# Designing a minibinder for a gamma-butyrobetaine hydroxylase-like domain

The surface this binder covers is made mostly of beta strands: an exposed edge that offers backbone hydrogen bonds, and a neighboring patch of largely hydrophobic side chains. It belongs to a gamma-butyrobetaine hydroxylase-like N-terminal domain-containing protein from Rhodospirillaceae. All structures and outcomes here are computed, with no experimental confirmation.

Target: MSTEAKYGVPSGLNPQSQYQQAGRPACTDVRYISAEKRLEVAFEDGKQFAFTAEFLRVESPSAEVQGHGPSQKTLVPGRRHVGIIGIEPVGTYALRLRFDDLHDTGLYSWEWFYDHGHSQDALWQDYLQRLDARGLSRDPRGR

Starting binder, 65 residues: MSEEEIERNAVLRIILDLGEGSMEYVRSREGAALRMEGVDEETLARKLRENPEFARAYEAQRRRR

The binder's first strand pairs with the target's edge from Thr28 to Ser34, while its second strand and two helices reach the target's Glu88 to Gly91 stretch. Each mutant is made from the running best and compared with it.

1. Upon I15L + D17L, the complex is predicted to form much less readily. In the starting binder, Ile15 pairs its backbone with the target's Val30 and Tyr32, and Asp17 continues along Tyr32 and Ser34. The mutant has no reliable placement. Leucine favors strands less than isoleucine and lacks aspartate's charge, so either edit could be responsible.

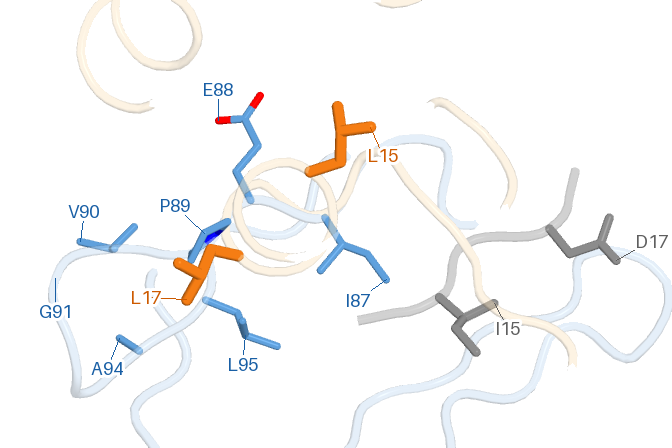
I15L + D17L overlaid on the earlier pose near the target's Ile87 to Gly91, with old side chains gray, new ones orange and target residues blue. Dashes in these pictures mark polar contacts in a single prediction; some don't hold up in repeat predictions, and the text doesn't count them.

2. Under V11I + I15M, predicted affinity drops sharply. Binder Val11 only grazes the target's Cys27 and Thr28, whereas Ile15 rests against the target's Arg31. Again the model cannot settle on a pose. Both mutants so far remove Ile15, hinting that its beta-branched side chain helps hold the strand in shape.

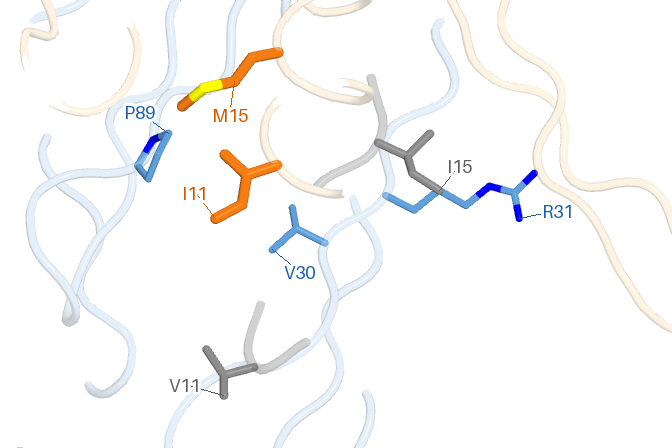
V11I + I15M overlaid on the earlier pose, with the target's Val30, Arg31 and Pro89.

3. Looking at R13P + I15M + D17E, the predicted binding verdict is strongly unfavorable. All three positions hydrogen-bond to the target's edge, and no trustworthy complex emerges. Proline lacks the backbone NH used in strand pairing and cannot replace binder Arg13's salt bridge to the target's Asp29. That makes it a suspect, though it is not tested alone.

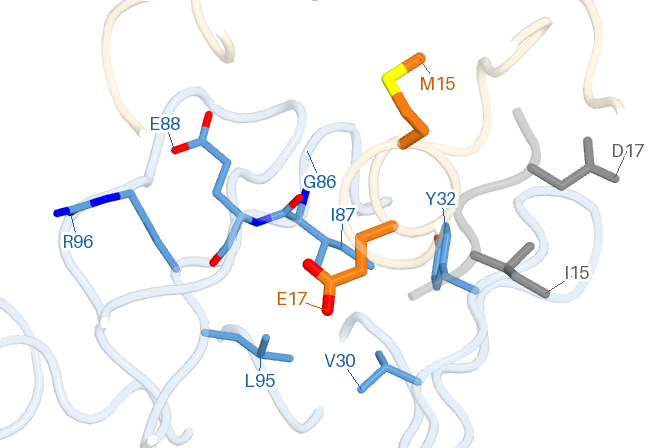
I15M and D17E overlaid on the earlier pose, with target residues including Val30, Tyr32 and Ile87.

4. Upon R13L + E50Y, the modelled complex forms far less readily. Binder Arg13 pairs with the target's Asp29, while helical Glu50 sits between the target's attractive Arg98 and repulsive Glu88. The mutant's position is uncertain, but removing both salt bridges plausibly outweighs any relief from that repulsion.

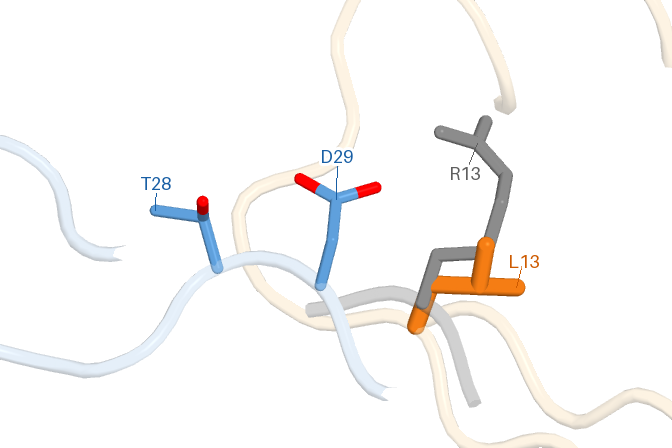
R13L overlaid on the earlier pose, beside the target's Thr28 and Asp29.

5. Under A33V + F54Y, predicted affinity goes up. In the binder's third helix, Tyr54 keeps phenylalanine's packing on the target's Glu88 and Pro89 and adds a hydrogen bond to the target's Ile87 backbone. Binder Glu53 also settles against that proline. The new hydroxyl may help, although an indirect effect from position 33, which makes no lasting target contact, remains possible. This becomes the running best.

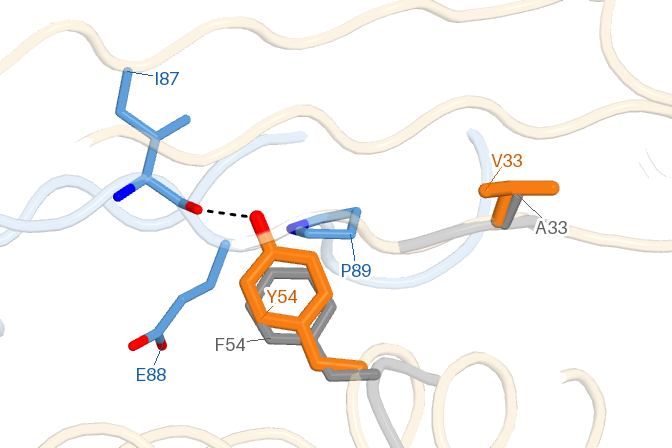
A33V + F54Y, with the target's Ile87, Glu88 and Pro89.

6. Looking at L18M + A57V, the computed verdict is favorable. Loop position 18 only brushes the target with either side chain, and helical position 57 stays clear. Elsewhere, binder Arg13 and Asp17 gain salt bridges to the target's Asp29 and Arg31, and Glu50 meets the target's Ile85. Some packing on the target's Tyr32 and Pro89 is lost. Any benefit seems indirect, and both edits carry forward.

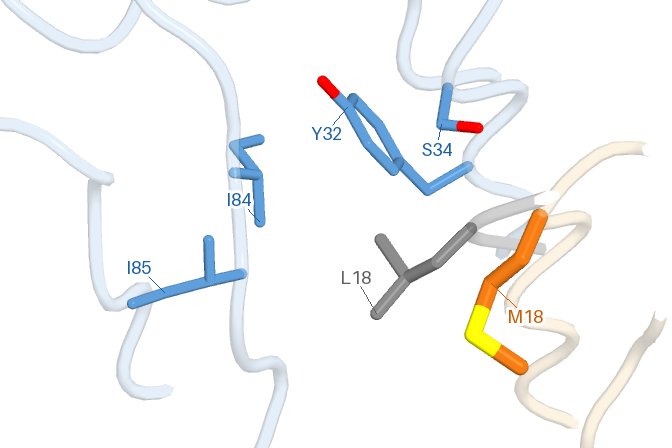
L18M, with the target's Tyr32, Ser34, Ile84 and Ile85.

7. Upon R13L + E50R, the complex is expected to form much less readily. Binder Leu13 keeps the backbone pairing but loses the salt bridge to the target's Asp29. Arg50 gives up packing on the target's Ile85, and the binder's Asp17 salt bridge and Lys47 hydrogen bond also disappear. Added packing from binder Leu12 and Met18 apparently cannot compensate.

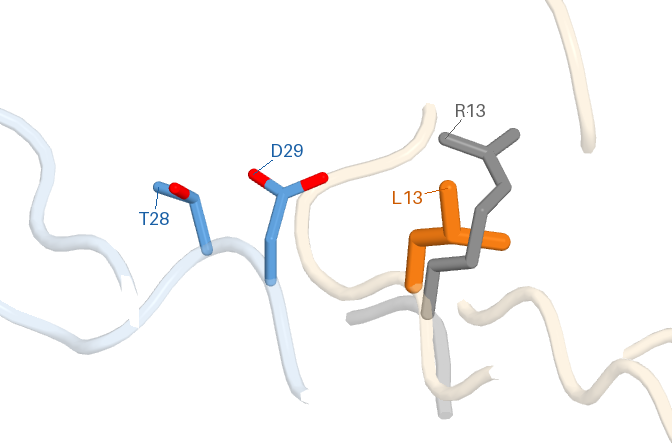
R13L beside the target's Thr28 and Asp29.

8. Under E30D + E53A + Y54F, modelled affinity rises. Binder Ala53 keeps its backbone hydrogen bond to the target's Glu88 and shifts its packing to Pro89. Binder Arg56 gains a salt bridge to that glutamate, perhaps helped by removal of the neighboring negative charge, and Asn51 bonds to the target's Ile85 backbone. Position 54 loses its hydrogen bond, evidently a dispensable one here, while loop position 30 stays off the target. This is the new running best.

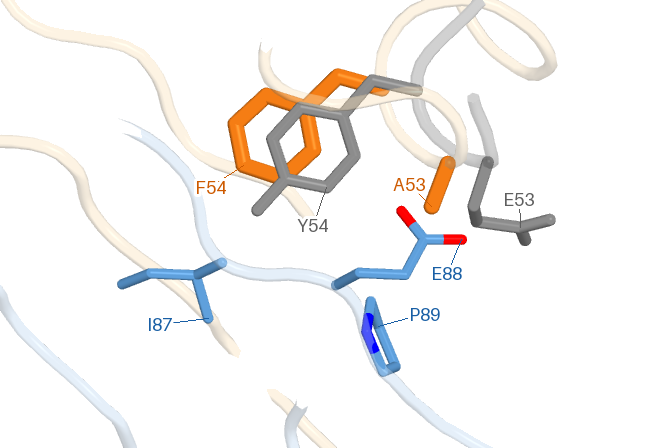
E53A and Y54F, with the target's Ile87, Glu88 and Pro89.

9. Looking at D17Y + M18N, the predicted verdict is heavily unfavorable. Binder Tyr17 still pairs with the target's backbone, but loses the Arg31 salt bridge and Ile33 packing. Asn18 has no steady contact. The pose shifts and binder Arg13 loses its salt bridge too, suggesting that a disturbance here travels along the strand.

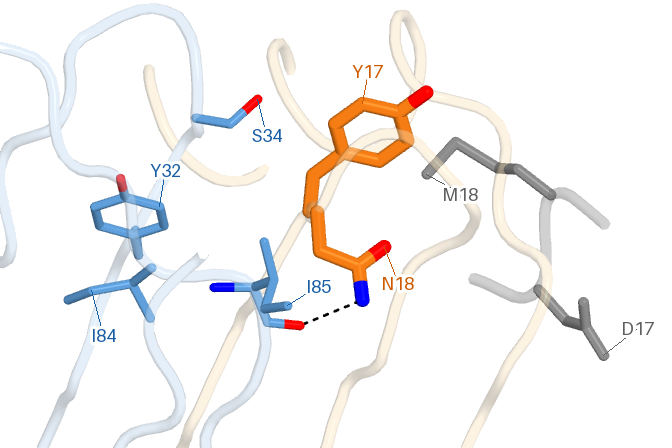
D17Y + M18N with the old binder overlaid on the new pose, near the target's Tyr32, Ser34 and Ile85.

10. Upon D17Q + A53E, the complex is predicted to form about as readily. Binder Gln17 replaces the salt bridge to the target's Arg31 with a hydrogen bond and keeps its other contacts. Glu53 preserves alanine's contacts, though binder Arg56 lets go of the target's Glu88. Neither salt bridge appears essential, and the running best stays.

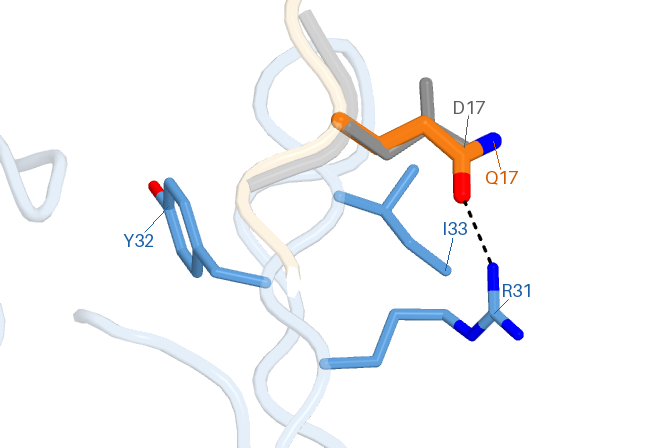
D17Q, with the target's Arg31, Tyr32 and Ile33.

11. Under E50Q + F54L, predicted affinity goes down. Binder Gln50 still lies against the target's Ile85, and Leu54 skims Ile87 as phenylalanine did. These contacts explain little, although binder Asn51 loses its hydrogen bond to the target's Ile85. The lost charge or ring may have helped position these helices.

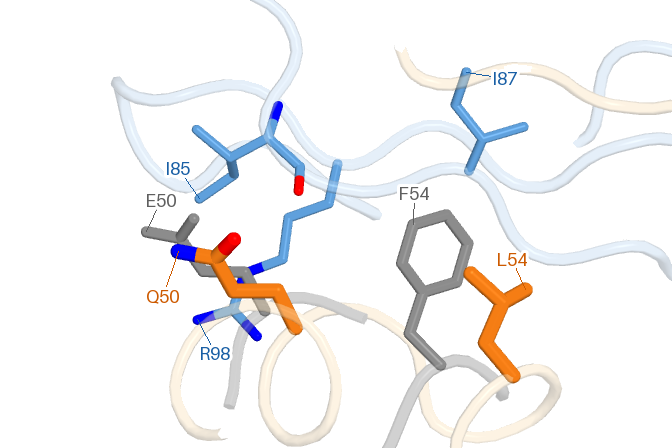
E50Q + F54L, with the target's Ile85, Ile87 and Arg98.

12. Looking at R13Y + E50Q + F54R, the computed verdict is strongly unfavorable. The edits remove the binder's partner for the target's Asp29, neutralize the residue on Ile85 and put a charge near hydrophobic Ile87. With no dependable pose, their effects cannot be separated.

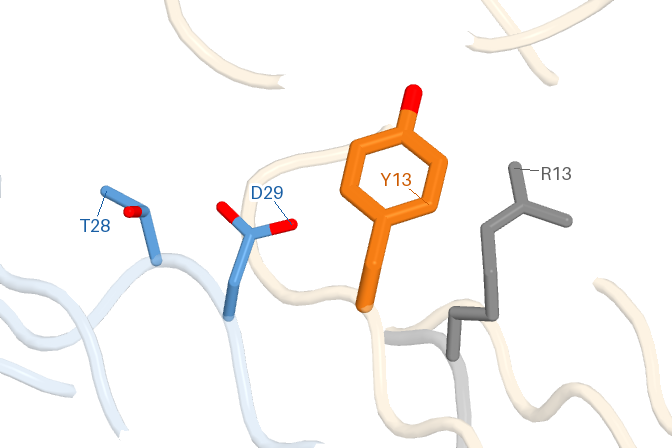
R13Y beside the target's Thr28 and Asp29.

13. Upon I14M + D17Y, the modelled complex forms far less readily. Binder Met14 keeps isoleucine's contacts with the target's Val30, Ile87 and Pro89 and also reaches Leu95. Tyr17 packs against the target's Arg31 in place of a salt bridge, while binder Arg13 loses its salt bridge and Asn51 a hydrogen bond. Extra packing seems a poor trade for these polar contacts.

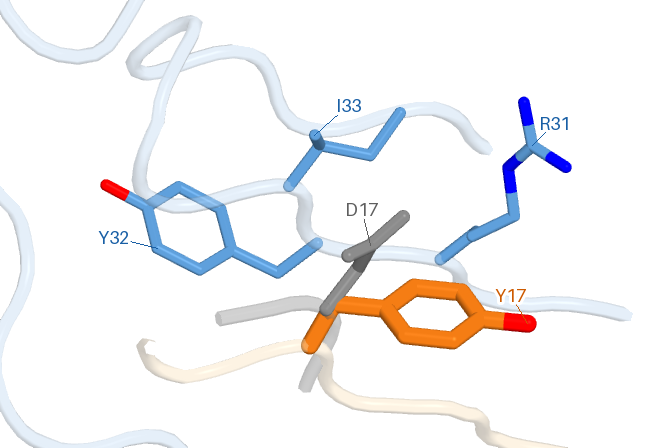
D17Y, with the target's Arg31, Tyr32 and Ile33.

14. Under R27M + K47R, expected affinity falls steeply. Binder Arg27, on the second strand, hydrogen-bonds to the target's Gly91 backbone, and helical Lys47 does the same at Ile85. The mutant cannot be placed with confidence. Methionine has no side-chain donor, and arginine may not reproduce lysine's geometry.

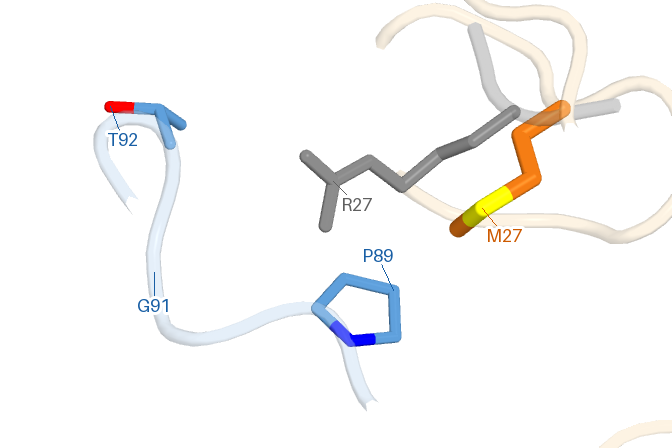
R27M overlaid on the earlier pose, with the target's Pro89, Gly91 and Thr92.

15. Looking at R13H + F54I, the predicted verdict is unfavorable. Shorter and mostly neutral, binder His13 keeps the strand pairing but drops the salt bridge to the target's Asp29. Ile54 loses its light touch on the target's Ile87, and binder Ile14 and Ala53 shed some packing. Either edit could loosen the fit.

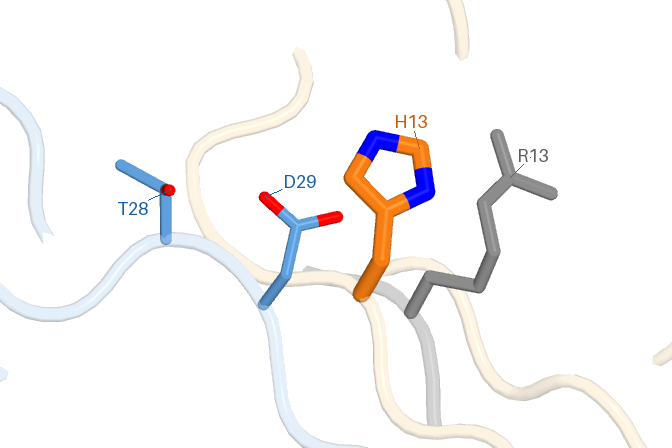
R13H beside the target's Thr28 and Asp29.

16. Upon R13Q + K47F, the complex is predicted to form much less readily. Binder Gln13 retains only the backbone pairing, and Phe47 cannot donate lysine's hydrogen bond to the target's Ile85. Binder Ala53 also loses its bond to the target's Glu88. Both edits remove a positive charge with a specific partner, a likely source of the loss.

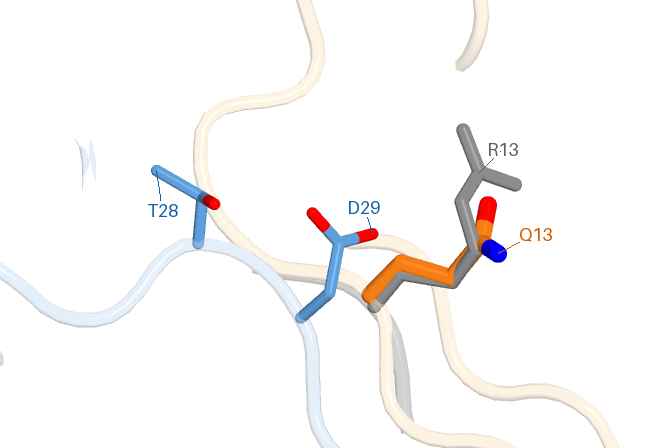
R13Q beside the target's Thr28 and Asp29.

17. Under L12Y + Y25Q, computed affinity drops sharply. Binder Tyr12 keeps leucine's contacts with the target's Thr28 and Trp110 and adds Thr92. On the second strand, Gln25 only grazes the target's Pro89, where tyrosine packed against it. Aromatic rings sit well on proline, so this loss may outweigh the added contact.

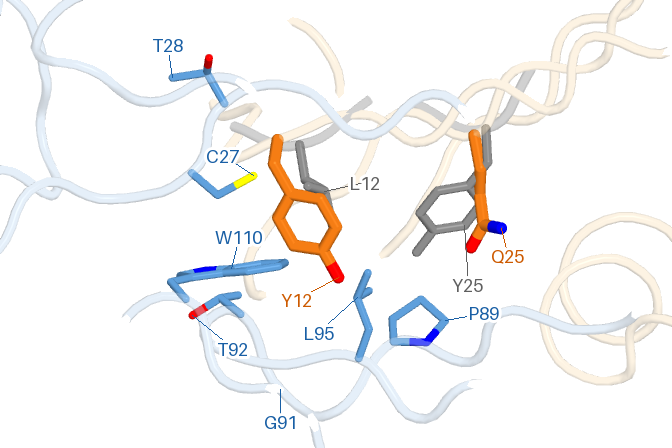
L12Y + Y25Q, with target residues including Thr28, Pro89, Thr92 and Trp110.

18. Looking at L12F + I14K + L16Y, the predicted verdict is heavily unfavorable. These edits rebuild the hydrophobic face of the binder's first strand, and no convincing pose results. Lys14 would put a charge among the target's Val30, Ile87 and Pro89, while the larger rings could crowd either side.

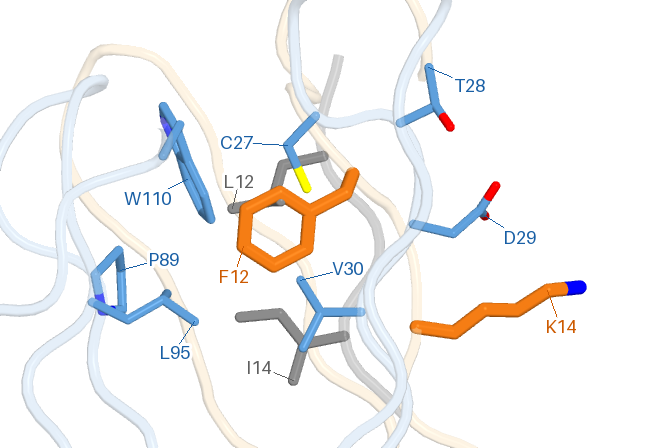
L12F and I14K, with target residues including Val30, Pro89, Leu95 and Trp110.

The best design overall is mutant 8, predicted to bind far better than the start. It carries L18M + E30D + A33V + E53A + A57V, with position 54 back to phenylalanine.

Final binder: MSEEEIERNAVLRIILDMGEGSMEYVRSRDGAVLRMEGVDEETLARKLRENPAFARVYEAQRRRR

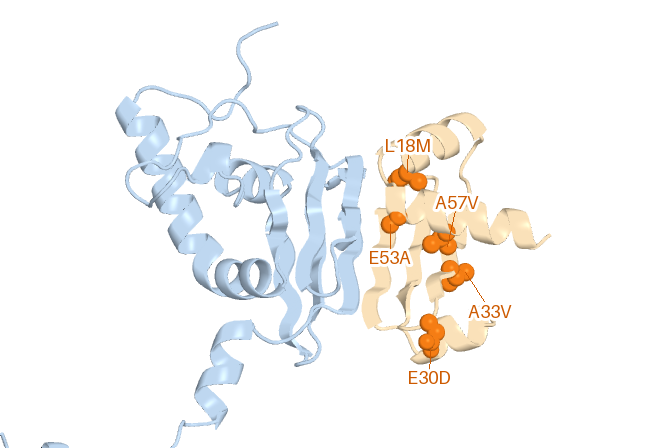
The final complex, with the target pale blue, the binder pale orange and side chains that differ from the start as orange spheres.

So what does this target want? The predictions favor an intact binder strand from position 12 to 17, paired with the target's edge. One face needs aliphatic side chains: Leu12 against the target's Thr28 and Trp110, Ile14 among Val30, Ile87 and Pro89, and Leu16 on Ile87. The other face favors Arg13 opposite the target's Asp29, beta-branched Ile15, and aspartate or glutamine at 17 to engage the target's Arg31.

Around that strand, the predictions favor binder Tyr25 on the target's Pro89, Glu50 against Ile85, and an aromatic at 54. Binder Arg27, Lys47 and Asn51 supply hydrogen bonds to exposed target backbone, while Pro52, Ala53 and Arg56 gather around the target's Glu88.

They disfavor replacing Arg13, putting proline in the pairing strand, adding charge to its hydrophobic face, placing tyrosine at 17, and trading polar contacts for bulk. Because every mutant combines edits, each preference for a single residue remains an inference.